Scientist: The surface this nanobody covers spans strands, a helical face and nearby loops of a DUF6894 domain-containing protein from an unclassified Mesorhizobium.

The target is: MPKFFFDVSDGGEVYHDARGVILPNEDSAKLRGCEIVTRLVVGTHHPKDESRELLCTIRDMAGRPMMKIRVESGAPVVSEETESPSAEE

The starting binder, numbered sequentially rather than by an antibody scheme, is: QVQLVETGGGLVQAGGSLRLSCAASGRIFAISTVAWFRQAPGTEREFVALINWDGGTNYADSVKGRFVISRDNDKNMAYLQMNSLKSEDTAIYYCGAANISLDDYLREEDDYDYWGQGTQVTVSS

Backbone model:
């Protein structure tokens, strides 16, 4: 099964995932990323944290970002990454 | 950075109970696995118990049935309830955290990213 890495950005603070998580597929990784940002939002009890931007970046084993998950209006929003066209152009 | 601070250690008679607390900084705690390890003089740091972020737990055989790990994400706290204490439980107890993990097999010291300074537990006979 493939391994995915879940980096979290919380305001200016970045938590790099060096361990990774083995999951069956990309849909499972998306669910996990949504769960991560949801738990961070639910666990927030400081007014300062409530105003801080949250971003979960899911990377594959090659280190390439596959999708980004942020919180909009209290809910996770997924943006799937495509290959950078500038690397080909 | 995550900061962890242990409290609740002390001197207790064999057969007694203590509750250790681990206070964490930052909301990243909500997606961290939290563990207690302990170290007696002249020994290596030994796994005691862990709790992952969705409540799954794992215990060392030596403490099963006597110790209970729990967490309160609203307060950014983890707890270790230690019952039926024995003299061999005497150690410095450390709280550790591994960010972004749901694994209940993180039993090695090197699996953990952050550590507290420790709290002494002394069990007298």
């Amino acid at each position: 099964m493939p391994k995915f890495f879940f980096d979290v950005s919380d305001g200016g603070e970045v938590y790099h995932d060096a361990r990774g998580v083995i999951l069956p597929n990309e849909d499972s990784a998306k669910l996990r990323g949504c769960e991560i940002v949801t738990r961070l939002v639910v666990g927030t009890h400081h007014p300062k944290d409530e105003s801080r931007e949250l971003l979960c970046t899911i990377r594959d084993m090659a280190g390439r970002p596959m999708m980004k998950i942020r919180v909009e209006s209290g809910a996770p929003v997924v943006s799937e990454e495509t290959e950078s066209p500038s690397a080909e152009e | 950075q995550v900061q962890l601070v242990e409290t609740g250690g002390g001197l207790v008679q064999a057969g007694g109970s203590l509750r250790l607390s681990c206070a964490a900084s930052g909301r990243i705690f909500a997606i961290s696995t939290v563990a207690w390890f302990r170290q007696a003089p002249g020994t290596e740091r030994e796994f005691v118990a862990l709790i992952n972020w969705d409540g799954g737990t794992n215990y060392a055989d030596s403490v099963k049935g006597r110790f209970v790990i729990s967490r309160d994400n609203d307060k950014n706290m983890a707890y270790l309830q230690m019952n039926s204490l024995k003299s061999e439980d005497t150690a410095i107890y450390y709280c550790g955290a591994a960010n972004i993990s749901l694994d209940d097999y993180l039993r090695e010291e090197d699996d953990y990213d952050y550590w507290g300074q420790g709290t002494q537990v002394t069990v007298s006979s």

Colleague: Both the structures and the binding changes come from a model's predictions, not from measurements. The starting binder is our current lead, the design each round is compared with.

Scientist: What is the expected binding outcome of Arg27Ile/Ile100Lys/Leu102Asp?

Colleague: Probably much weaker binding, with no reliable placement predicted. Binder Arg27 had formed a salt bridge with target Asp10, while Ile100 lay against target Phe6, Val8, Tyr15 and Asp17, and Leu102 against target Arg32. Any of these mutations could be responsible.

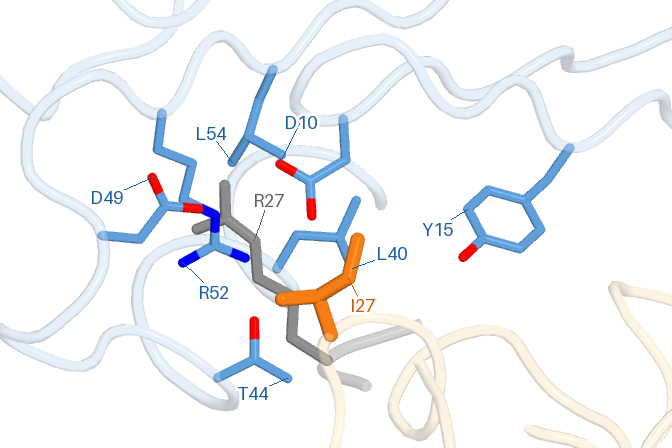
Arg27Ile near target Asp10, Leu40 and Thr44, with the old side chain gray, the new one orange and target residues blue. Each close-up shows one of several predicted models, with close polar atoms joined by dashes; some don't hold up in repeat predictions, and the text doesn't count them.

Scientist: Does binding get worse or better with Arg27Ser/Ile31Trp?

Colleague: Far worse, the model predicts, and it cannot settle on a complex. Serine lacks arginine's reach and charge, and tryptophan may crowd the spot where binder Ile31 met target Ile36, Arg39 and Leu40.

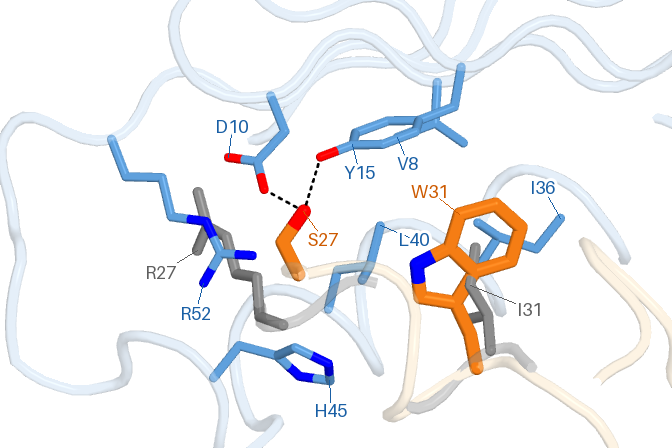
Arg27Ser/Ile31Trp near target Asp10, Ile36 and Leu40.

Scientist: Characterise the effect of Ile28Lys/Ala30Val.

Colleague: Very unfavourable: predicted binding suffers badly, and the pose is uncertain. Binder Ile28 rested on target Val8 and Tyr15, whereas Ala30 only grazed target Arg39. Putting a charge on that hydrophobic strand patch is a plausible cause.

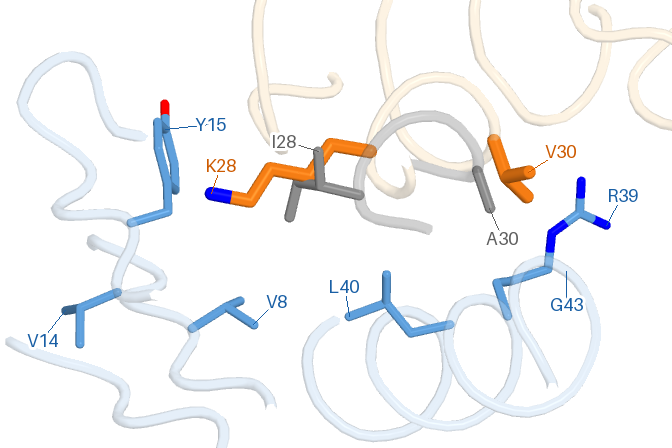
Ile28Lys/Ala30Val near target Val8, Tyr15 and Arg39.

Scientist: What should we expect from Arg27Asn/Ala98Phe/Leu102Ala?

Colleague: Greatly diminished predicted binding, without a dependable structure. Asparagine cannot keep the salt bridge to target Asp10, alanine offers target Arg32 less surface, and phenylalanine may not fit beside target Arg19.

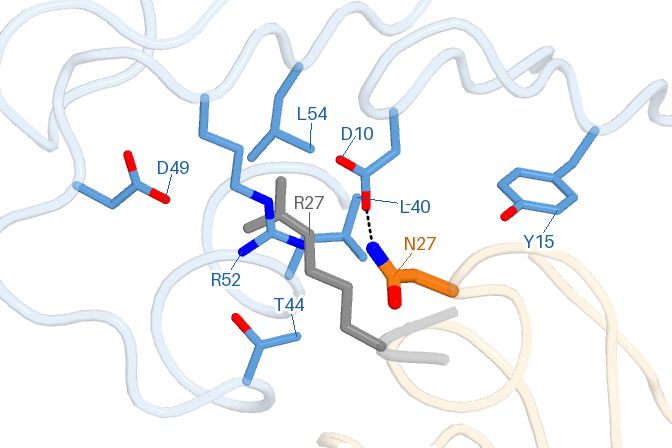
Arg27Asn near target Asp10, Thr44 and Arg52.

Scientist: Is Ile100Leu/Leu102Phe worse or better?

Colleague: Most likely neither, by the prediction, so the current lead stays. Binder Leu100 only brushes target Phe6 and Ile36, giving up isoleucine's packing, while Phe102 reaches target Val21 as well as Arg32. The loss and gain may cancel.

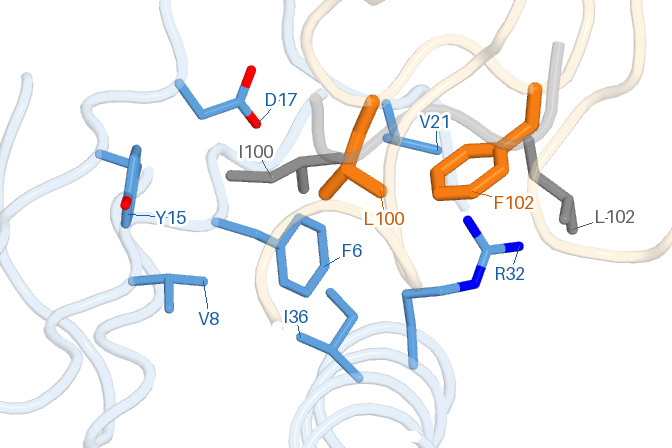
Ile100Leu/Leu102Phe near target Phe6, Val21 and Arg32.

Scientist: How would you characterise Ala98Gly/Asp111Asn?

Colleague: Neutral: modelled binding is about the same, and neither mutation is kept. Binder position 111 loses its backbone hydrogen bond to target Arg19, and Gly98 makes no lasting contact. The binder shifts, shedding some CDR1 packing, but its Asn99 gains a hydrogen bond to target Asp17, perhaps compensating.

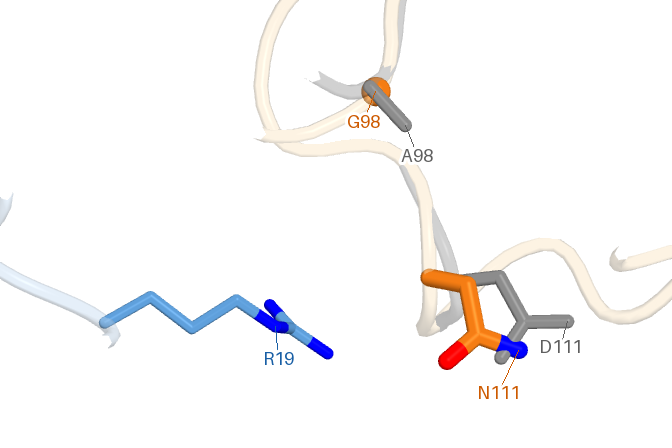
Ala98Gly/Asp111Asn near target Arg19, with the old binder laid onto the new pose.

Scientist: What is the expected outcome of Ala30Leu/Tyr114Trp?

Colleague: Diminished binding is predicted. Binder Leu30 gains contact with target Leu40 and Gly43, but Trp114 loses tyrosine's light touch on target Tyr15. Binder Arg27 also stops packing against target Asp10 and Leu54 and nears the positive target Arg52, which may outweigh the gain.

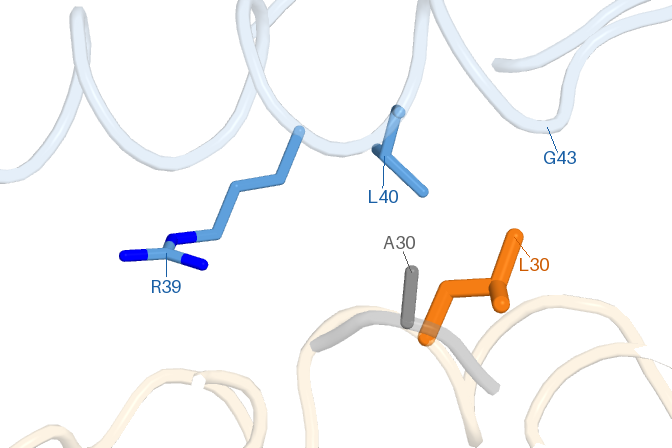
Ala30Leu near target Arg39, Leu40 and Gly43.

Scientist: Does binding get worse or better with Ile28Phe/Asn99Phe/Ser101Lys?

Colleague: Better, the model predicts, and this becomes the current lead. In a shifted pose, binder Phe28 keeps target Val8 and Tyr15 and adds Ser9, Asp10, Glu13, Val14 and Leu40. Binder Phe99 settles against target Tyr15, and Lys101 against target Arg19 despite their like charges. Backbone hydrogen bonds also form from binder Arg27 to target Glu13 and from binder Ile100 to target Arg32. Broad aromatic rings plausibly suit the strand surface, though no single mutation can take the credit.

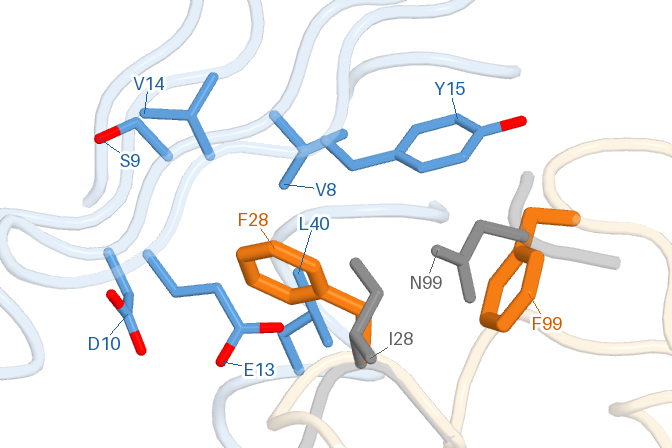
Ile28Phe/Asn99Phe near target Val8, Glu13, Tyr15 and Leu40.

Scientist: Characterise Gly26Leu/Phe28Tyr/Ala30Thr on that background.

Colleague: Strongly unfavourable for predicted binding. Binder Tyr28 and Thr30 hydrogen-bond to the backbones of target Glu13 and Arg39, respectively, but the ring covers less of the strand. Binder Leu26 finds no stable partner, and Arg27 loses its backbone bond to target Glu13. The new hydrogen bonds apparently cannot repay those losses.

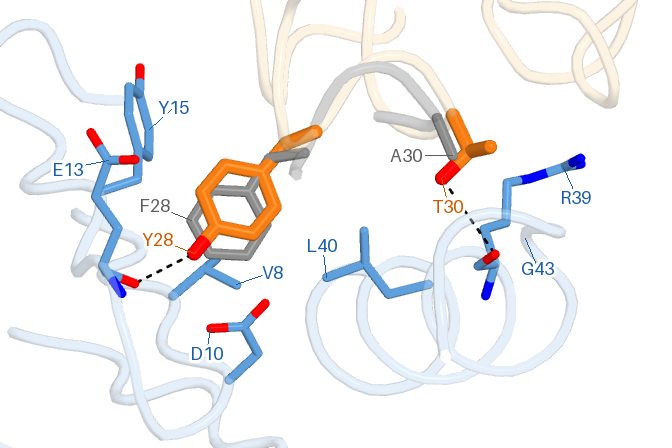
Phe28Tyr/Ala30Thr near target Glu13, Tyr15 and Arg39.

Scientist: What is expected of Arg27Asp/Phe99Trp/Tyr112Phe?

Colleague: Probably weaker binding, according to the model. Binder Asp27 replaces a salt bridge with a negative charge beside target Asp10 and Glu13, suggesting repulsion. Binder Trp99 still meets target Tyr15, and Phe112 still only skims target Arg19.

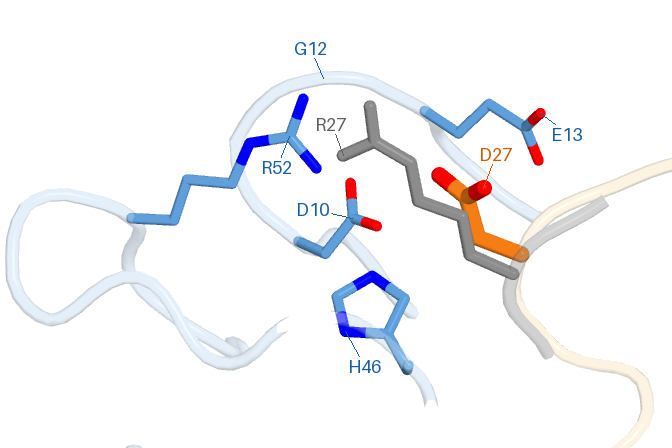
Arg27Asp near target Asp10, Glu13 and His46.

Scientist: Is Ile31Phe/Lys101Arg worse or better?

Colleague: Much worse, in the prediction. Binder Arg101 gains a salt bridge to target Asp17, and Phe31 adds contact with target Arg39, but binder Trp53 loses its packing against target Arg32 and Glu35. The larger residue at 31 may be displacing it along the helix.

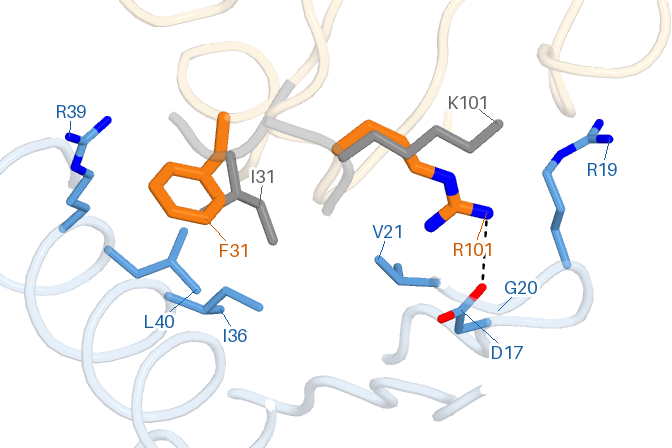
Ile31Phe/Lys101Arg near target Asp17, Arg19, Ile36 and Arg39.

Scientist: Describe the effect of Gly26His/Phe28Val.

Colleague: Very unfavourable: computed binding falls sharply, and no trustworthy arrangement emerges. Valine is probably too small to span target Val8 through Tyr15 as binder Phe28 did. Replacing glycine, next to target Glu13, could also strain the binder's loop.

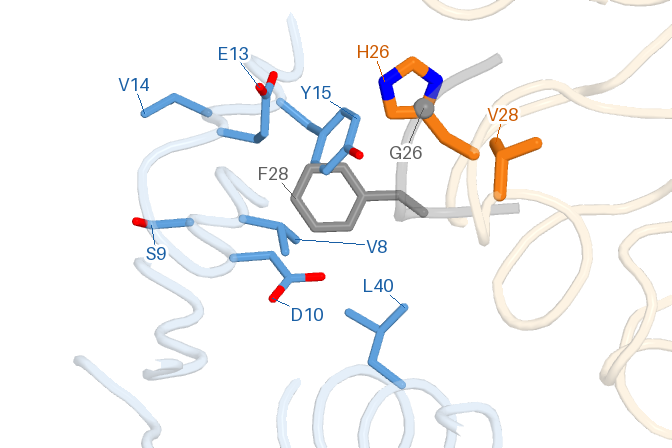
Gly26His/Phe28Val near target Val8, Glu13 and Tyr15.

Scientist: What outcome is expected for Phe28Val/Ile31Lys/Leu102Glu?

Colleague: Far weaker predicted binding, with the binder's placement unresolved. Besides removing the ring, this round puts a charge where binder Ile31 met the hydrophobic target Ile36 and Leu40. Binder Leu102 had only glancing contacts, so its part is unclear.

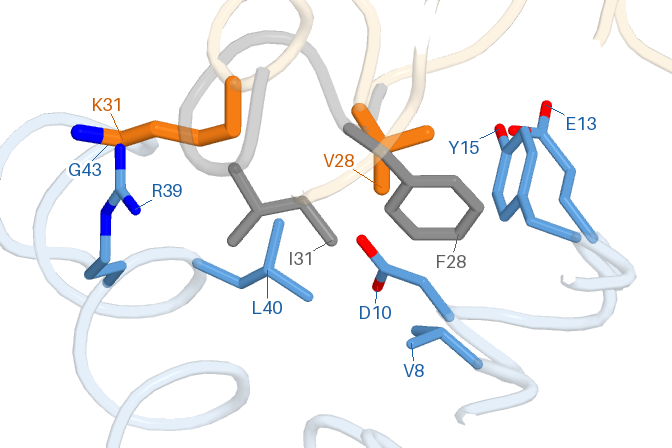
Phe28Val/Ile31Lys near target Val8, Tyr15 and Leu40.

Scientist: Does Asp54Tyr/Tyr114Met make binding worse or better?

Colleague: Most likely neither, as modelled, and the current lead stands. The old residues only brushed target Arg39 and Tyr15, and neither replacement holds a contact. Gains elsewhere, at target Arg32 and Arg19, bring no evident benefit.

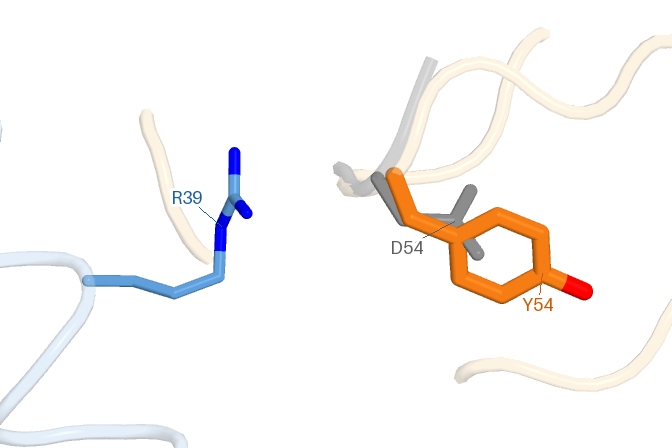
Asp54Tyr near target Arg39.

Scientist: Characterise the effect of Arg27Lys/Asp54Arg.

Colleague: Favourable: predicted binding improves, and both mutations join the current lead. Binder Lys27 trades the salt bridge with target Asp10 for a hydrogen bond to its backbone, while keeping contact with target Glu13. Binder Arg54 forms a salt bridge with target Glu35, which aspartate could not, although it sits near the positive target Arg39. That pairing may help, but this round doesn't isolate it.

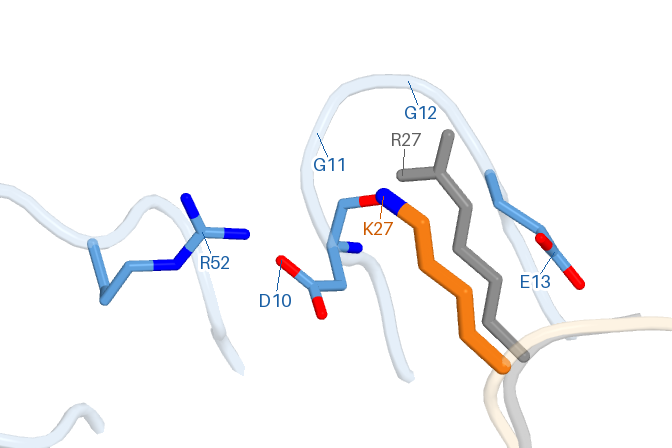
Arg27Lys near target Asp10 and Glu13.

Scientist: What is the expected outcome of Leu102Pro/Asp113Glu?

Colleague: Improved binding is predicted, so both are carried forward. Binder Pro102 rests against target Arg32, as leucine did. Binder Glu113 gives up aspartate's salt bridge to target Arg19, but lies against Arg19 and Tyr15 and hydrogen-bonds to the latter. Its extra reach may help, as may proline's stiffening of CDR3.

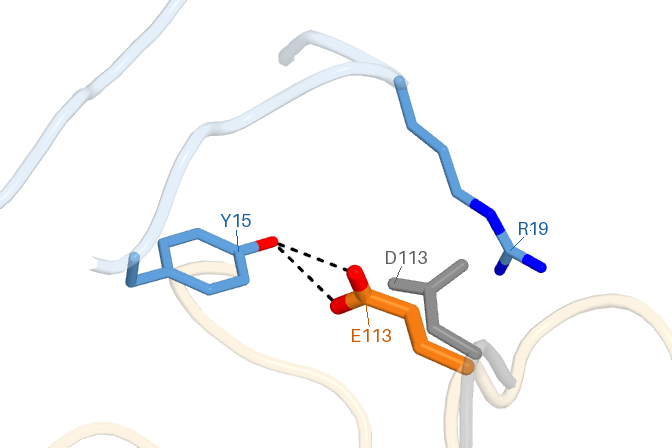
Asp113Glu near target Tyr15 and Arg19.

Scientist: Which design comes out best overall?

Colleague: The one carrying Arg27Lys/Ile28Phe/Asp54Arg/Asn99Phe/Ser101Lys/Leu102Pro/Asp113Glu. It is predicted to bind far better than the start, with a confidently modelled interface.

Its sequence is: QVQLVETGGGLVQAGGSLRLSCAASGKFFAISTVAWFRQAPGTEREFVALINWRGGTNYADSVKGRFVISRDNDKNMAYLQMNSLKSEDTAIYYCGAAFIKPDDYLREEDDYEYWGQGTQVTVSS

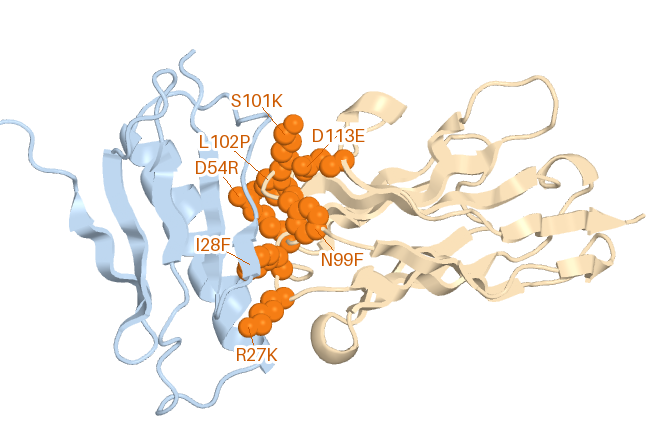
The whole final complex, with the target pale blue, the binder pale orange and side chains that differ from the start as orange spheres.

Scientist: So what does this target want from a binder?

Colleague: The predictions favour a hydrophobic centre. That means phenylalanine at binder 28 across the strand bearing target Val8 and Tyr15, another at 99 against Tyr15, and isoleucines at 31 and 100 around target Ile36, with binder Trp53 along the helix.

Around that centre, they favour a long positive side chain at binder 27 beside target Asp10 and Glu13, arginine at 54 facing target Glu35, proline at 102 against target Arg32, and glutamate at 113 reaching target Tyr15. The retained mutations arrive in groups, so their individual contributions remain inferences.

They disfavour variants that remove the positive charge at binder 27, put lysine at 28 or 31, shrink or hydroxylate Phe28, or add bulk at 26, 30 or 31. An extra hydrogen bond or salt bridge seems a poor trade when it costs the packing of binder Phe28 or Trp53.